The target is N-(5'-phosphoribosyl)anthranilate isomerase from Rhodobacterales.

Target sequence: MAILPAHITPDRWLAQIFASQEAMGGDVVKRKIRDVERLVGRDAFVSAAARRGFQVVENDRHFVIFCNGQPIRRVR

Starting antibody Fv, numbered sequentially along each chain: VH: QVQLVQSGAEVKKPGASVKVSCKASGYTFTDSYMHWVRQAPGQGLEWMGRINPDFGSTKYAPRLQDRVTMTRDTSTSTVYMELSSLRSEDTAVYYCARSEPDGIAYWGQGTTVTVSS VL: DVVMTQSPLSLPVTLGQPASISCKSSQSLLYEMNINALNWFQQRPGQSPRRLIYWASDRDSGVPDRFSGSGSGTDFTLKISRVEAEDVGVYYCMQMYNGLQTFGQGTRLEIK

All structures and shifts in binding described here are computed, and none has been checked by experiment.

## Heavy-chain R50S, light-chain Y31V/I35L

What happens when heavy-chain R50S joins light-chain Y31V/I35L? The variant ranks about level with the start, which remains the running best. Serine gives up the salt bridge to target Asp27, though heavy-chain Asn52 gains a hydrogen bond there, perhaps compensating. Valine keeps tyrosine's contacts with target Ala19 and Met24, while leucine trades target Ala19 for Arg12 and Gln16.

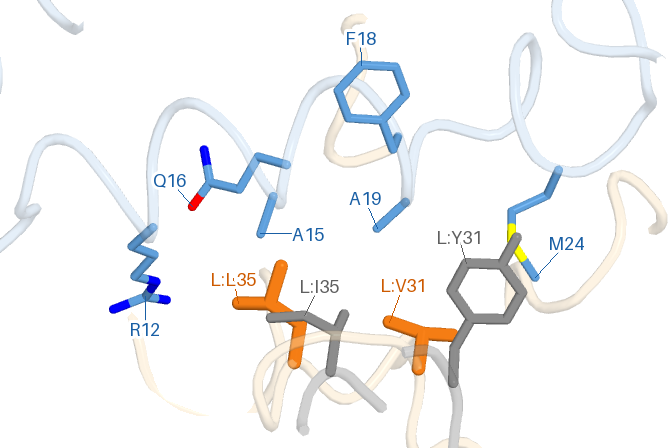
Light-chain Y31V/I35L near target Arg12, Ala15, Gln16, Ala19 and Met24, with old side chains gray, new ones orange and target residues blue. These views use one predicted model apiece and draw its polar contacts as dashes; some don't hold up in repeat predictions, and the text doesn't count them.

## Heavy-chain G103Q, light-chain A37W

How do the larger side chains of heavy-chain G103Q and light-chain A37W fare? Predicted affinity is lower. The glycine grazed target Gln21, and the alanine rested against target Met24. Crowding is plausible, but the variant cannot be placed reliably, and neither change is tested alone.

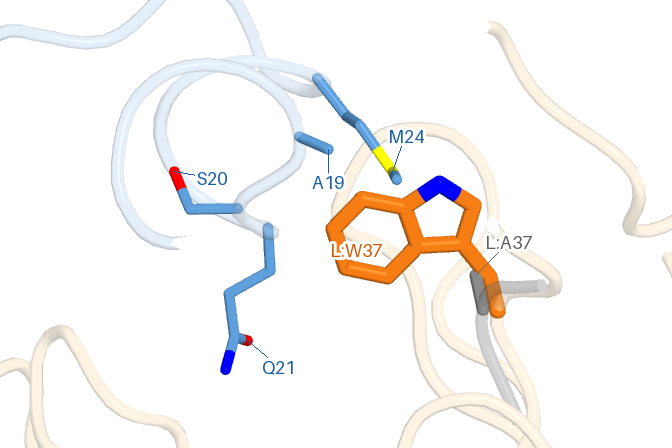
Light-chain A37W, overlaid on the earlier pose, beside target Ala19, Ser20, Gln21 and Met24.

## Light-chain E32D

Does shortening an acid with light-chain E32D matter? The variant ranks higher and becomes the running best. Both acids form a salt bridge with target Arg52, and the shorter aspartate may hold it with less flexibility to lose. Elsewhere, heavy-chain Asp102 gains a hydrogen bond to target Gln16.

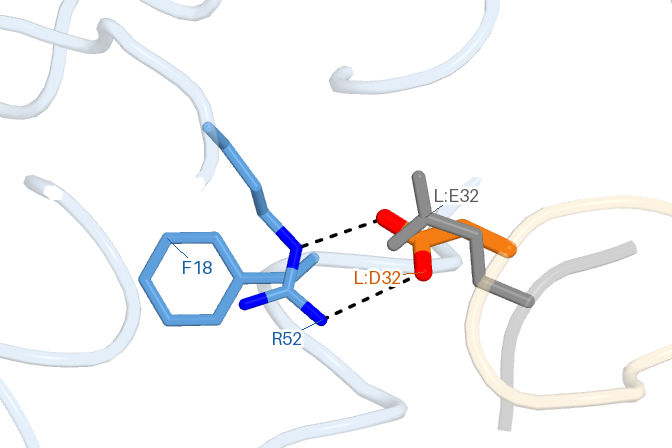
Light-chain E32D with target Phe18 and Arg52.

## Heavy-chain Y33L/E100L

What do two leucines, heavy-chain Y33L/E100L, do? The pair is predicted to bind better and is carried forward. Leu33 still lies against target Gln21 and Glu22 but loses tyrosine's hold on Asp27. Leu100 keeps the backbone hydrogen bond to target Gln21, which needs no particular side chain. Heavy-chain Lys59 also gains a bond to the backbone of target Gly25.

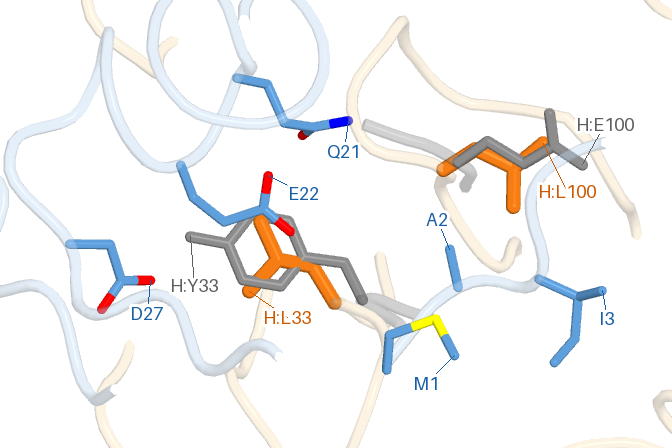
Heavy-chain Y33L/E100L near target Gln21, Glu22 and Asp27.

## Heavy-chain H35D

Where does heavy-chain H35D land? Predicted affinity hardly moves, so the running best keeps histidine. Aspartate loses the hydrogen bond to target Gln21, but light-chain Gln101 supplies one, and heavy-chain Lys59 pairs with target Asp27. These gains may offset the loss.

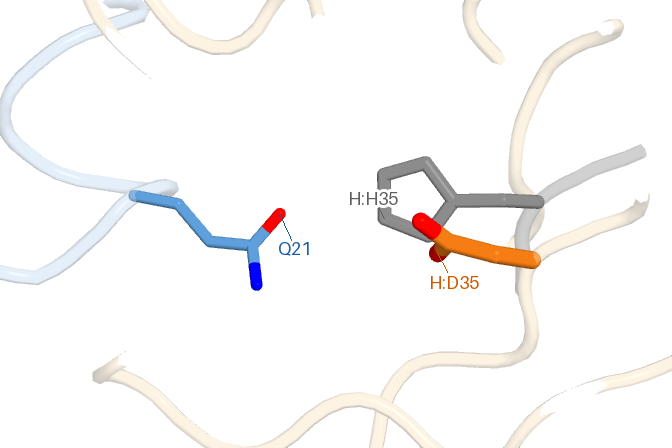
Heavy-chain H35D beside target Gln21.

## Light-chain Y31T

What follows from removing a ring with light-chain Y31T? The variant ranks about the same and is not kept. Threonine retains target Ala19 but lets go of Met24. Light-chain Met33 picks up target Phe18 and Ala19, possibly making up the lost hydrophobic contact.

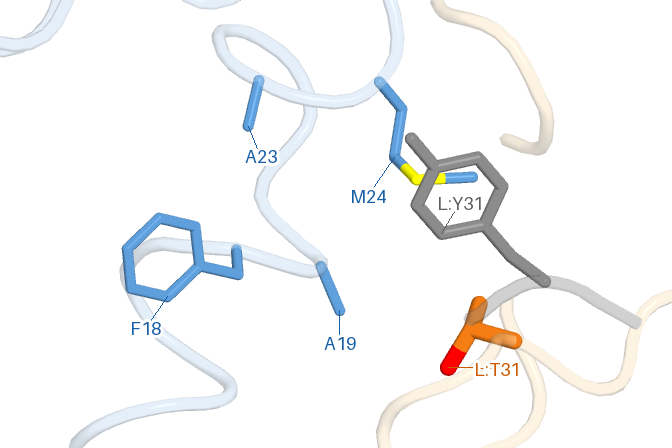
Light-chain Y31T with target Phe18, Ala19, Ala23 and Met24.

## Light-chain M33D

How does adding a charge through light-chain M33D play out? By the model, this variant is less likely to bind. Methionine nestled against target Leu14 and Ala15, whereas aspartate finds no lasting partner. A short, charged side chain probably suits that nonpolar patch poorly.

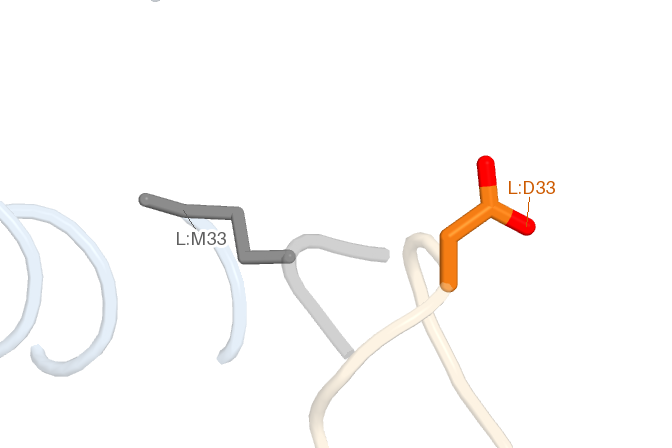
Light-chain M33D, with the old binder overlaid on the new pose.

## Light-chain M33I

And light-chain M33I, which stays hydrophobic? It ranks far lower than the running best. Isoleucine also loses target Leu14 and Ala15, so greasiness alone seems insufficient. Both replacements suggest that reaching this patch takes methionine's long, flexible, unbranched chain.

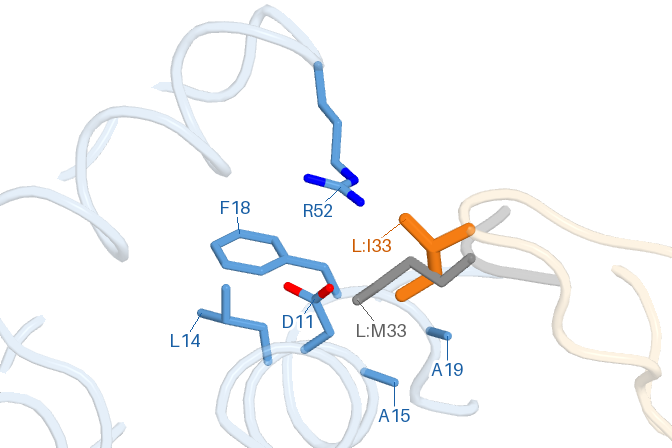
Light-chain M33I near target Asp11, Leu14, Ala15 and Phe18.

## Light-chain Y31L/W55L/N98I

What comes of the triple change light-chain Y31L/W55L/N98I? Predicted affinity is much lower, and no dependable pose emerges. Previously, Tyr31 covered target Ala19 and Met24, Trp55 spanned target Arg12, Ala15 and Gln16, and Asn98 skimmed target Met24 and Gly25. Since position 31 has tolerated smaller residues, losing the broad tryptophan ring is a reasonable suspect, though unproven.

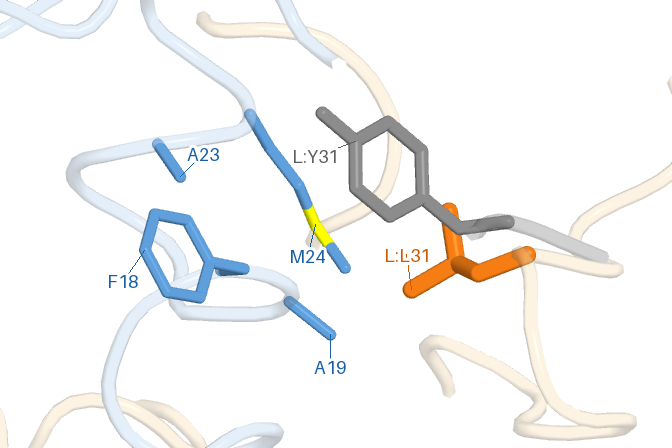
Light-chain Y31L, overlaid on the earlier pose, with target Phe18, Ala19, Ala23 and Met24.

## Heavy-chain L33Y

What if heavy-chain L33Y brings the original tyrosine back? The variant is superior by the score and becomes the running best. Like leucine, tyrosine leans on target Gln21 and Glu22, but its hydroxyl also bonds to Asp27. That apparently outweighs losing the heavy-chain Arg50 salt bridge and Lys59 hydrogen bond.

Only E100L remains from the earlier leucine pair, which points to it as the source of that gain, although its unchanged backbone contact does not explain why.

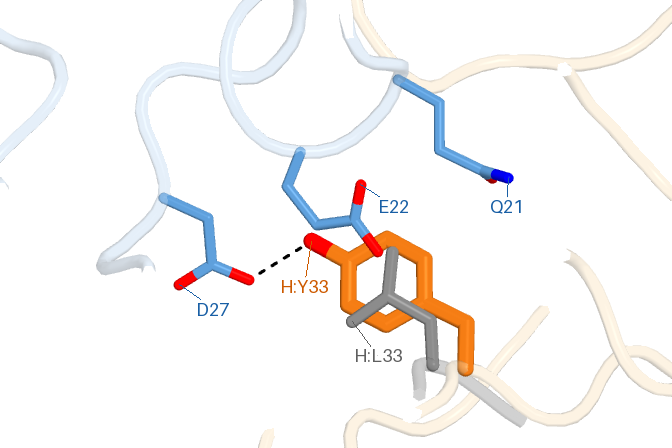
Heavy-chain L33Y beside target Gln21, Glu22 and Asp27.

## Heavy-chain P101G, light-chain Y54H

How does heavy-chain P101G combine with light-chain Y54H? The variant is predicted to bind worse. Glycine preserves the backbone bond to target Gln21 but loses proline's packing against Gln16 and Ser20, and may loosen the loop. Histidine loses a faint contact with target Arg12. Either change could be responsible.

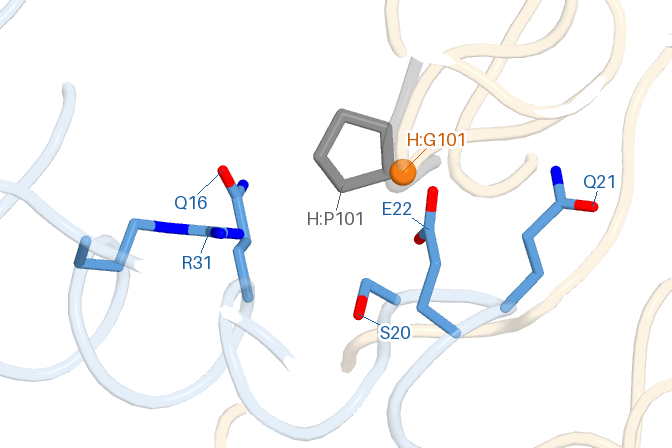
Heavy-chain P101G near target Gln16, Ser20 and Gln21.

## Light-chain I35L

What does light-chain I35L do alone? It ranks far lower. Leucine keeps target Ala15 but shifts from Ala19 to Arg12 and Gln16. Meanwhile, heavy-chain Pro101 and Asp102 lose target Gln16, and light-chain Met33 loses target Leu14. Leucine shifted the same way in the first variant at no overall cost, so the damage seems to depend on the surrounding residues.

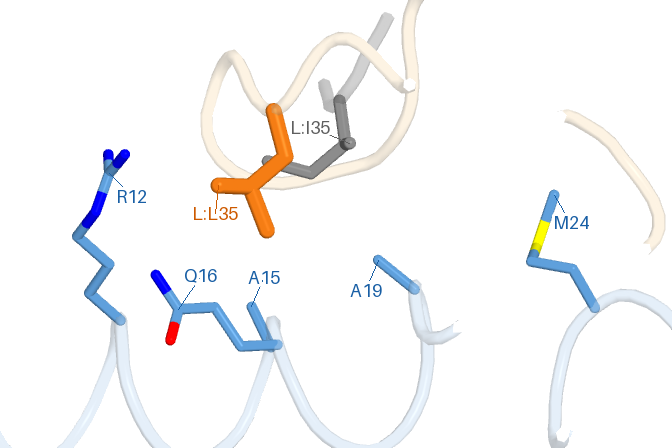
Light-chain I35L with target Arg12, Ala15, Gln16 and Ala19.

## Heavy-chain N52R/S99G, light-chain Y97I

Where do heavy-chain N52R/S99G and light-chain Y97I lead? Predicted affinity is higher, and all three enter the running best. Asparagine offered target Asp27 a hydrogen bond. The longer, positive arginine lies against that acid, forms a salt bridge with it and reaches the backbone of target Val28. Heavy-chain Arg50 regains its own bridge to the same acid.

Gly99 drops serine's bond to target Gln21, while the backbone of heavy-chain Gly103 gains one. Ile97, like tyrosine, only brushes target Met24. Arginine has the clearest new contacts, but the credit belongs to the combination.

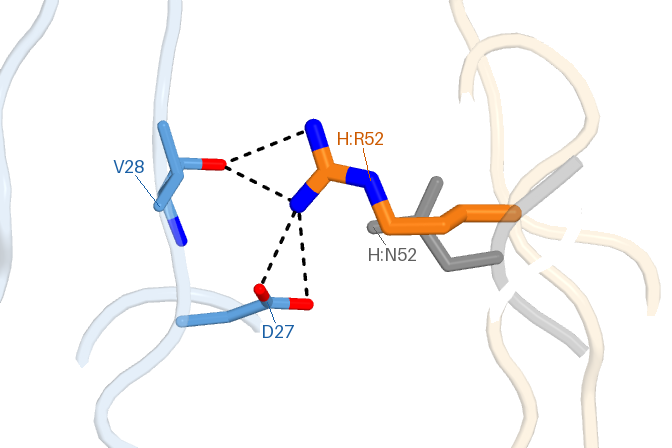
Heavy-chain N52R beside target Asp27 and Val28.

## Heavy-chain P101D

What is the effect of an acid from heavy-chain P101D? The variant is inferior by the score. Aspartate keeps proline's contacts and adds a salt bridge to target Arg31, but sits near the negative target Glu22. Heavy-chain Asp102 also loses its bond to target Gln16. Repulsion and the loss of proline's rigidity may outweigh the new bridge.

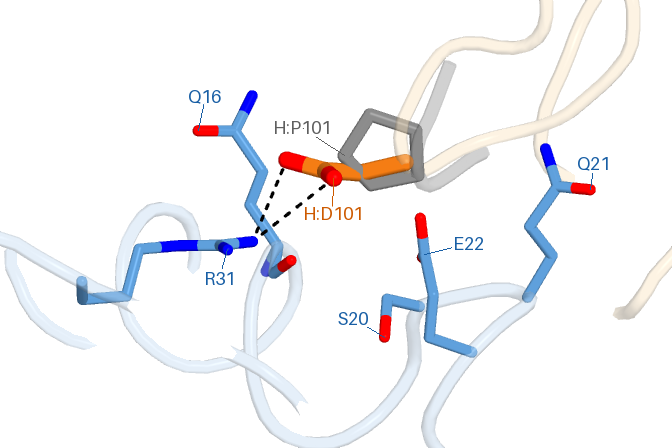
Heavy-chain P101D with target Gln16, Ser20, Gln21, Glu22 and Arg31.

## Heavy-chain Y33W

How does the bigger ring of heavy-chain Y33W compare? It is predicted to bind worse. Tryptophan covers target Gln21, Glu22 and Asp27 but lacks tyrosine's hydrogen bond to Asp27. Leucine lacked it too, suggesting that the hydroxyl matters more than bulk.

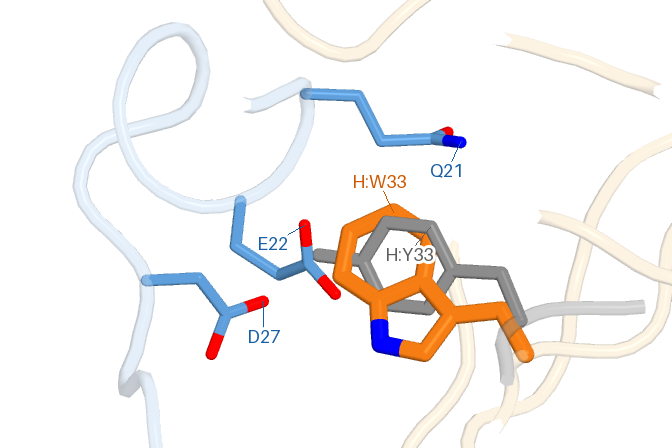
Heavy-chain Y33W near target Gln21, Glu22 and Asp27.

## Heavy-chain R52M, light-chain N98S

What about heavy-chain R52M with light-chain N98S? The pair ranks lower. Uncharged methionine keeps none of arginine's contacts with target Asp27 and Val28, while serine, like asparagine, only skims target Met24 and Gly25. Losing arginine is the likelier cause, though it is not tested separately.

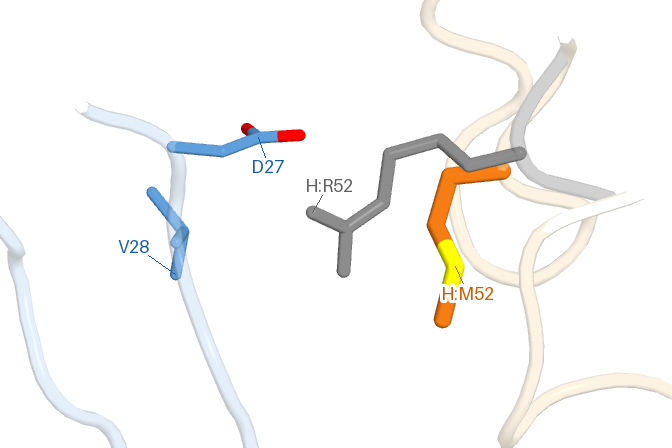
Heavy-chain R52M with target Asp27 and Val28.

## What this target wants

The best design carries heavy-chain N52R/S99G/E100L and light-chain E32D/Y97I. It is predicted to bind far better than the start, with a confidently modelled interface.

Final sequence: VH: QVQLVQSGAEVKKPGASVKVSCKASGYTFTDSYMHWVRQAPGQGLEWMGRIRPDFGSTKYAPRLQDRVTMTRDTSTSTVYMELSSLRSEDTAVYYCARGLPDGIAYWGQGTTVTVSS VL: DVVMTQSPLSLPVTLGQPASISCKSSQSLLYDMNINALNWFQQRPGQSPRRLIYWASDRDSGVPDRFSGSGSGTDFTLKISRVEAEDVGVYYCMQMINGLQTFGQGTRLEIK

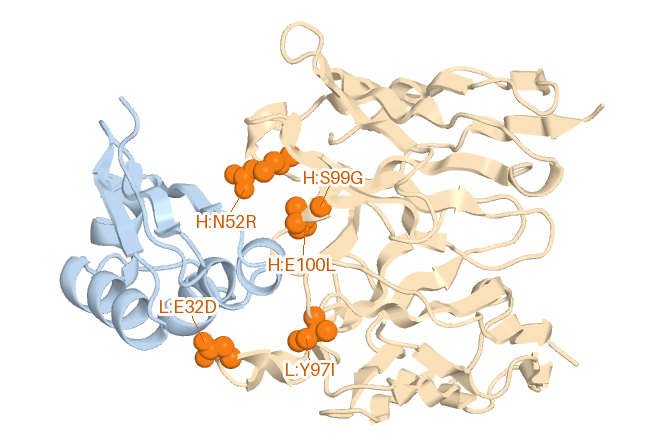
The final complex, with the target pale blue, the binder pale orange and side chains that differ from the start as orange spheres.

On the heavy chain, the predictions favor surrounding target Asp27 with positive charge and hydrogen bonds from Arg50, Arg52 and Tyr33. Target Gln21 is held by the binder's His35, which appears replaceable, and by the backbone of Leu100, Pro101 and Gly103. Proline is preferred at 101, beside the bond from Asp102 to target Gln16.

On the light chain, they favor closely fitted hydrophobic side chains along the target helix: flexible Met33 at target Leu14 and Ala15, branched Ile35 at target Ala15 and Ala19, and probably broad Trp55. Short acids, Asp32 and Asp58, meet target Arg52 and Arg12 respectively. Light-chain position 31 is more forgiving.

The predictions argue against replacing light-chain Met33 or Ile35, even with similar hydrophobic residues, and against giving up the heavy-chain Tyr33 hydroxyl or putting an acid at heavy-chain 101. They also disfavor enlarging heavy-chain Gly103 and light-chain Ala37 together.